The binder covers a helix, an exposed strand edge and the neighbouring hydrophobic side chains of its target, a UbiC transcription regulator-associated domain-containing protein from unclassified Caudoviricetes. All structures and outcomes here are computed, and none has been tested experimentally.

Target: MPTIIYSELLKKAVRSQIMIEIPEPVITDLKIEKIGITKDNIILARYSYYDEQNNYYSKTYKVGEITNE

Starting 92-residue minibinder: DEEGENEYVIIIAVVELEKKGKKKRKKVRRVGAKKYSPKRAEEGIEEAKKEAKKKYPDAKIIMIFVFRVPKKVADEYIEMLVKIAEEIAKLQ

Predicted complex (target, then binder):
């Protein structure tokens, strides 16, 4: 189970980053569901949106990773 | 795919500072926050470690963060990424 990070500031920042990187110009209802760190030290964000046909999608975005010595 | 040509990696080391005679909360300080090409990520990690040892010779490096960002927005995101790194490190 990943470690969940509870920060609205972080969610807002990650949402903005995803919106810039997505090639889709019409996604207006993108939400960050959660942000966490996996056991492999990868920082992931789960996000969701609806397409033009009102279909629901849920996807994962890699925010970054943590490395040790 | 080698689309990493349009990206940088931002590498941030976080050290734990100790205070003599007191302390309950971790005090952390970021080191690095520099842009590297993805091919040079390992070099960036080593540079951040060396800089941390130079600036804070008595401090322990507790986390090293690697953030992959589009080149166009990397400068805008550096301050946000530093905040992310420090917040996560304080939780450890």
């Amino acid at each position: 189970m990943p470690t969940i990070i509870y920060s609205e500031l972080l969610k807002k920042a990650v949402r903005s980053q995803i919106m810039i990187e997505i090639p889709e110009p019409v996604i207006t209802d993108l939400k960050i569901e959660k942000i966490g760190i996996t056991k492999d030290n990868i920082i992931l964000a789960r996000y969701s949106y609806y397409d033009e046909q009102n279909n629901y999608y849920s996807k994962t975005y890699k925010v970054g990773e943590i490395t040790n010595e | 795919d080698e689309e990493g040509e349009n990206e940088y990696v931002i590498i941030i080391a976080v050290v734990e500072l100790e205070k003599k005679g007191k302390k309950k909360r971790k005090k952390v300080r970021r080191v690095g926050a520099k842009k590297y090409s993805p091919k040079r990520a390992e070099e960036g990690i080593e540079e951040a470690k060396k800089e941390a040892k130079k600036k804070y010779p008595d401090a322990k490096i507790i986390m090293i963060f690697v953030f992959r960002v589009p080149k166009k927005v990397a400068d805008e995101y550096i301050e946000m990424l530093v905040k992310i790194a420090e917040e996560i490190a304080k939780l450890q």

The binder's third strand pairs with the target's edge strand, and its third helix lies against the target helix. Each variant is compared with the template, the best design so far. Swapped residues are the binder's, and the residues they contact are the target's.

## Variant 1

Pro70Asn replaces a third-strand proline resting on target Glu21, and Ile88Asn a third-helix residue touching Ile5 and Ile37. Predicted affinity falls. No reliable pose emerges, though a polar amide probably suits those two isoleucines poorly.

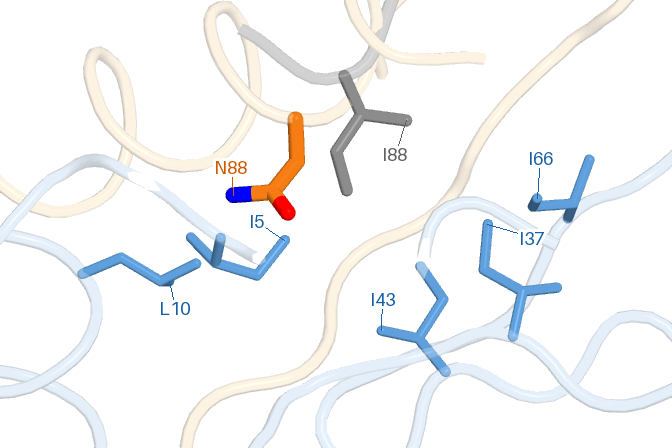
Ile88Asn near target Ile5, Leu10, Ile37, Ile43 and Ile66, with the old side chain gray, the new orange and the target blue. Each close-up shows one of several predicted models, with close polar atoms joined by dashes; a bond that most other predictions lack is treated as absent in the text.

## Variant 2

Ile64Leu alters a strand residue that packs and backbone-pairs with target Thr67, while Tyr77Phe alters a helix residue grazing Ser16 and Ile20. Predicted affinity is essentially unchanged, and the template stays. Leu64 keeps only the backbone bond and Phe77 settles against Gln17 and Ile20, so loss and gain may cancel.

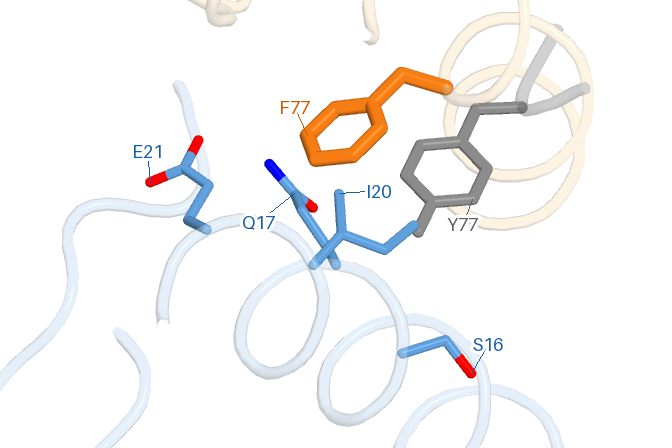
Tyr77Phe with target Ser16, Gln17, Ile20 and Glu21.

## Variant 3

Glu7Tyr changes a first-strand residue with no lasting target contact, and Pro70Leu the proline on Glu21. Predicted affinity rises sharply, making this the template.

Tyr7 packs against and hydrogen-bonds to Glu21. Leu70 lies on Gln17 and Ile20, its backbone bonding to Gln17. Binder Arg68 gains a salt bridge to Glu21 and backbone pairing with Val63. Removing an acid near Glu21 and freeing the backbone NH that proline lacks could both help.

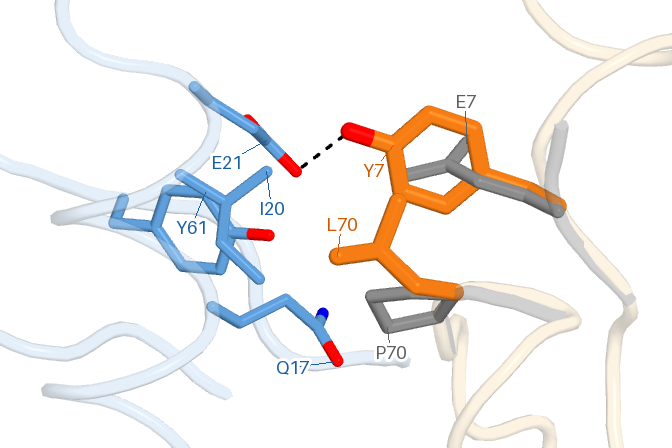
Pro70Leu and Glu7Tyr with target Gln17, Ile20, Glu21 and Tyr61, the old binder overlaid on the new pose.

## Variant 4

Ile64Lys changes the backbone partner of target Thr67, and Ile84Ser a helix residue on Ile5 and Leu10. The variant comes out behind in the prediction. Lys64 forms a salt bridge with Glu69, but Ser84 reaches only Leu10, and binder Arg68 loses its bridge. The new charge pair apparently cannot cover those losses.

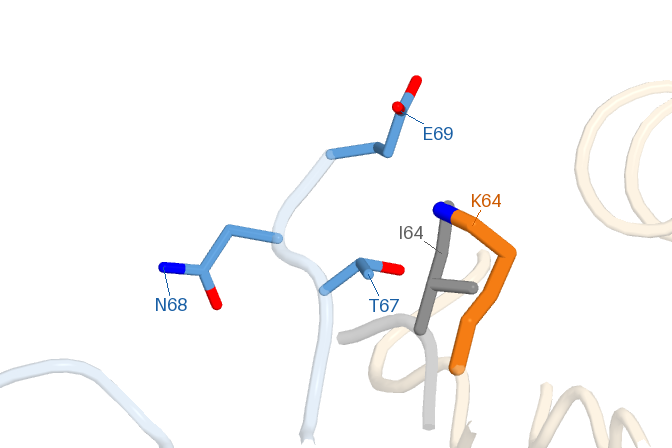
Ile64Lys with target Thr67, Asn68 and Glu69.

## Variant 5

Ile64Val shortens the residue paired with target Thr67, and Tyr77Leu replaces a ring now touching Ala13 and hydrogen-bonding to its backbone. This is a better predicted binder and becomes the template. Val64 keeps the pairing and Leu77 still touches Ala13. With no contact gained, the reason is unclear, although valine suits strands and leucine suits helices.

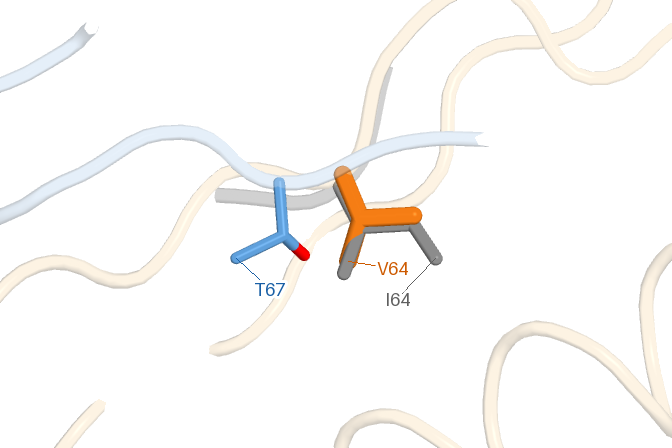
Ile64Val with target Thr67.

## Variant 6

Ile61Trp enlarges a strand residue grazing target Glu69. Arg68Ser removes a side chain bonded to Glu21 and Tyr61, at a position whose backbone bonds to Gln17 and Val63. Predicted affinity decreases steeply. The pose shifts, Trp61 adds nothing, and Ser68 retains only the Gln17 bond, probably because serine lacks arginine's reach and charge.

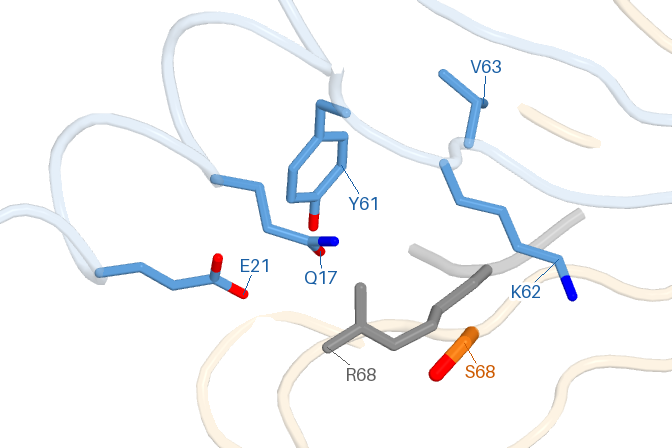
Arg68Ser with target Gln17, Glu21, Tyr61, Lys62 and Val63.

## Variant 7

Arg68Gln replaces the same arginine, and Leu70Phe the leucine on target Gln17 and Ile20. The pair comes out far behind in the prediction. Gln68 merely brushes the target, and Phe70 keeps its backbone bond but packs only on Ile20. A neutral amide seems a poor substitute beside Glu21, though the ring may share the blame.

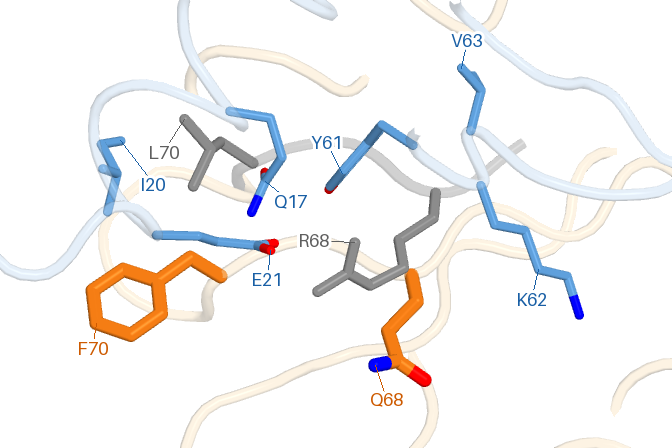
Arg68Gln and Leu70Phe with target Gln17, Ile20, Glu21, Tyr61, Lys62 and Val63.

## Variant 8

Ile45Tyr changes a second-helix residue just reaching target Thr67, and Leu70Tyr the leucine on Gln17 and Ile20. Predicted affinity falls a long way. Tyr45 packs on Thr67 and Tyr70 hydrogen-bonds to Glu21, but binder Tyr7 and Arg68 lose their bonds to that glutamate. The new ring may displace better partners.

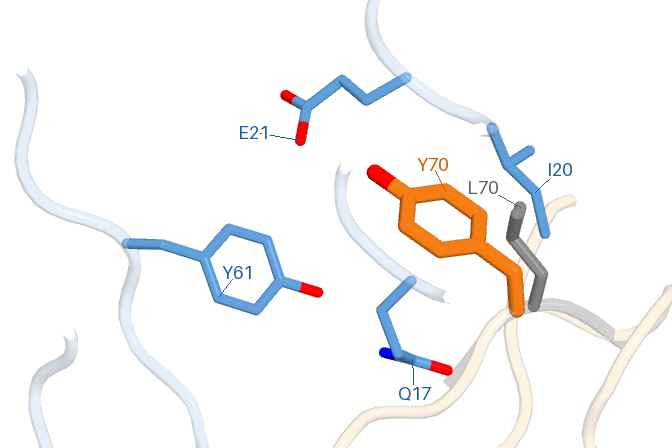
Leu70Tyr with target Gln17, Ile20, Glu21 and Tyr61, the old binder overlaid on the new pose.

## Variant 9

In the third helix, Leu77Met replaces a contact with target Ala13, and Leu81Pro a faint one with Leu10. The result is a much poorer predicted binder. Met77 adds Gln17, but Pro81 makes no stable contact and binder Arg68 releases Glu21 and Tyr61. Proline plausibly distorts the helix.

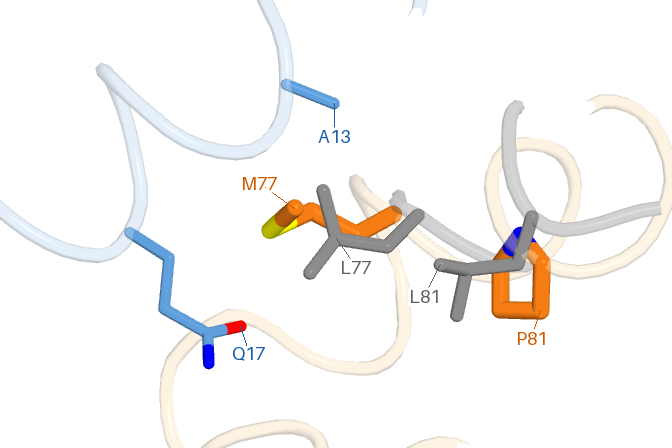
Leu77Met and Leu81Pro with target Ala13 and Gln17, the old binder overlaid on the new pose.

## Variant 10

Phe65Glu replaces a strand ring lying on target Ile66, and Ile84Leu reshapes a contact with Ile5. Predicted affinity decreases greatly. The complex cannot be placed with confidence, and putting a charge against hydrophobic Ile66 is a likely cause.

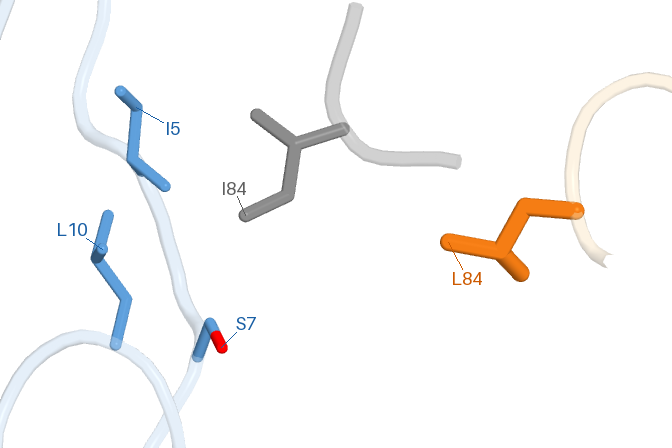
Ile84Leu with target Ile5, Ser7 and Leu10, the variant overlaid on the earlier pose.

## Variant 11

Val66Tyr changes a strand residue that packs and backbone-pairs with target Glu65, and Met80Leu a helix residue on Leu9 and Leu10. In the prediction, this variant comes out well behind. Both positions keep their contacts and Tyr66 adds Gly64, while binder Tyr7 leaves Gln17. These modest changes hardly explain the drop.

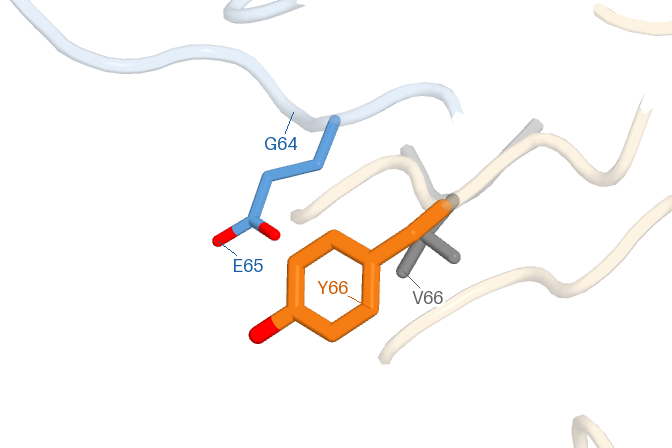
Val66Tyr with target Gly64 and Glu65.

## Variant 12

Ile62Ser alters a strand residue skimming target Asn68, and Val66Asn the partner of Glu65. Predicted affinity decreases, even though Ser62 pairs with the Glu69 backbone and Asn66 adds a hydrogen bond to Glu65. Both swaps remove β-branched side chains, which may weaken the strand.

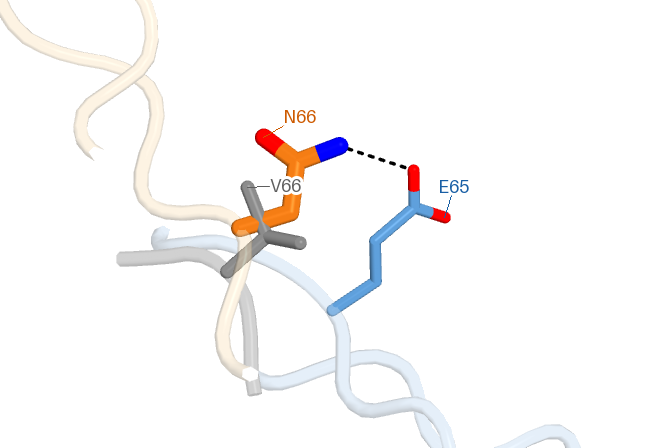
Val66Asn with target Glu65.

## Variant 13

Gly44Met adds a side chain at a second-helix position without steady target contact, and Met63Arg replaces a strand residue on target Ile66. Predicted affinity falls heavily. Met44 finds no partner, while Arg63 keeps Ile66 and bonds to Asn68. Binder Arg68 loses Glu21 and Tyr61, perhaps because added bulk changes how the binder sits.

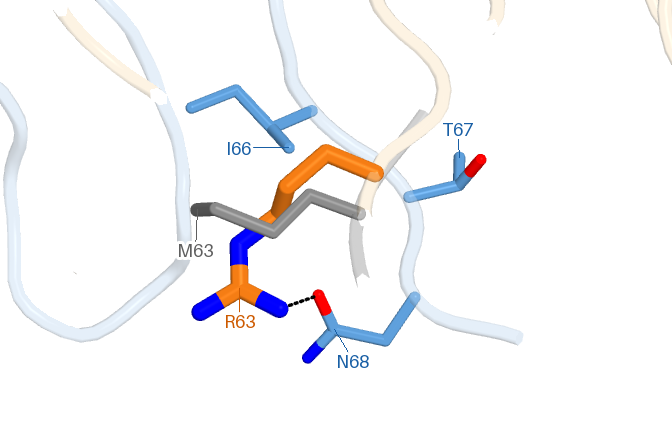
Met63Arg with target Ile66, Thr67 and Asn68.

## Variant 14

Phe65Trp and Ile84Phe enlarge the residues on target Ile66 and Ile5, respectively. This is a far poorer predicted binder. Yet Trp65 adds Ile37 and Ile43, and Phe84 adds Ser7 and Leu10. The contacts offer no explanation, though two larger rings might crowd the interface.

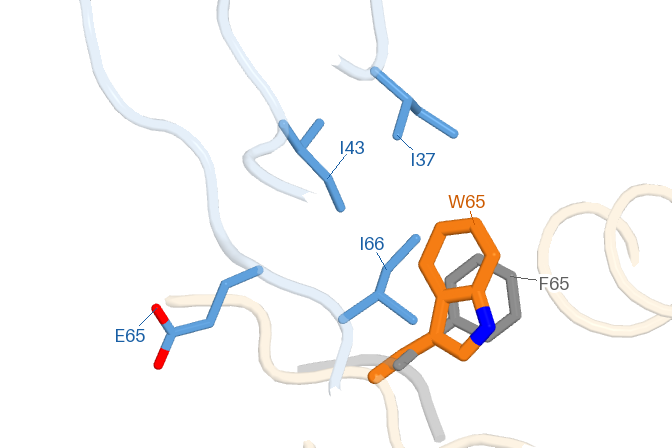
Phe65Trp with target Ile37, Ile43, Glu65 and Ile66.

## Variant 15

Val66Thr puts a hydroxyl on the partner of target Glu65, and Met80Glu a charge on the residue touching Leu9 and Leu10. Predicted affinity increases, and both swaps enter the template.

Thr66 keeps the pairing and adds a bond to the Glu65 backbone while remaining β-branched, unlike tyrosine or asparagine. Glu80 hydrogen-bonds to Ser7 and still touches Leu9, and binder Leu81 packs on Leu10. Either swap could supply the gain.

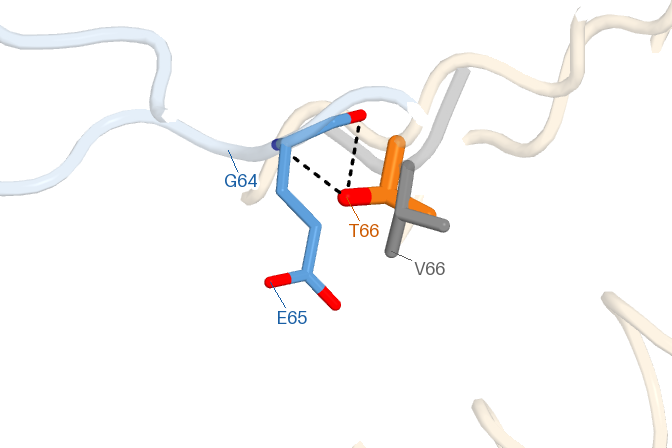
Val66Thr with target Gly64 and Glu65.

## Variant 16

Arg68Pro replaces the residue bonded to target Gln17, Glu21, Tyr61 and Val63, and Ile84Leu the one on Ile5 and Leu10. The variant comes out far behind in the prediction. Leu84 trades Ile5 for Ile4, and Pro68 keeps only the Gln17 bond, presumably because it has neither a charged side chain nor a backbone NH.

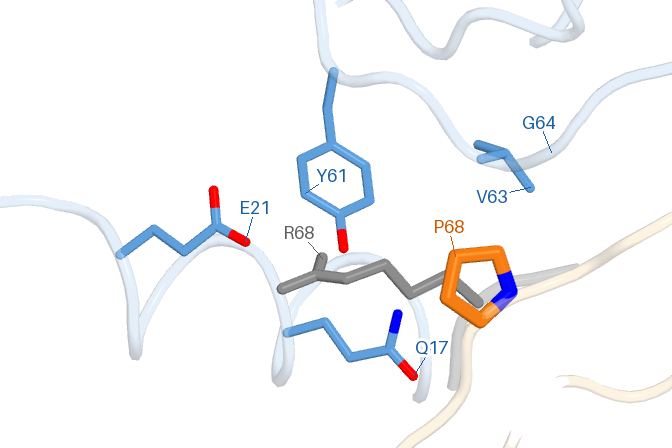
Arg68Pro with target Gln17, Glu21, Tyr61, Val63 and Gly64.

## What this target wants

Variant 15 is the best design, with a confidently modelled interface and much higher predicted affinity than the start. It carries Glu7Tyr, Ile64Val, Val66Thr, Pro70Leu, Tyr77Leu and Met80Glu.

Final sequence: DEEGENYYVIIIAVVELEKKGKKKRKKVRRVGAKKYSPKRAEEGIEEAKKEAKKKYPDAKIIMVFTFRVLKKVADELIEELVKIAEEIAKLQ

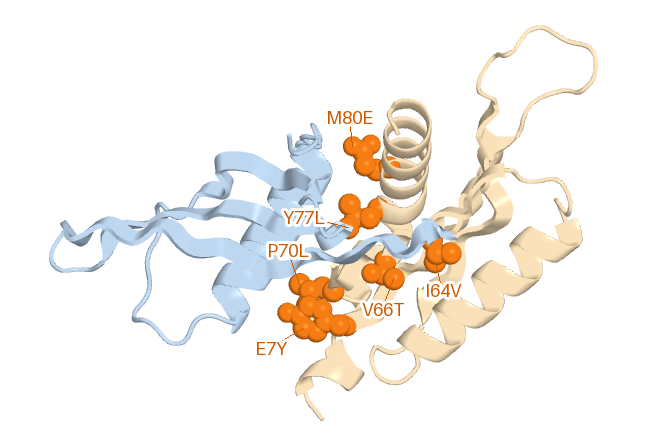
The final complex, target pale blue and binder pale orange, with changed side chains as orange spheres.

Swaps came in pairs, so individual preferences are inferences. The predictions favor a binder strand paired with target Val63, Glu65, Thr67 and Glu69, with β-branched residues at binder positions 62, 64 and 66. Around target Gln17, Ile20 and Glu21, they favor binder Tyr7, Leu70 and especially Arg68, whose salt bridge disappears in many losing variants.

Hydrophobic side chains of moderate size suit the rest: binder Met63, Phe65 and Phe67 against target Ile66 and Ile43, and binder Leu77, Leu81, Ile84 and Ile88 across target Ile5, Leu9, Leu10, Ala13 and Ile37. At the margins, binder Glu80 meets target Ser7, and binder Lys49 and Lys53 meet target Glu69.

The predictions argue against replacing Arg68, rings at 70, proline within the third helix, and polar residues at 65, 84 or 88. Extra contacts alone do not ensure higher predicted affinity.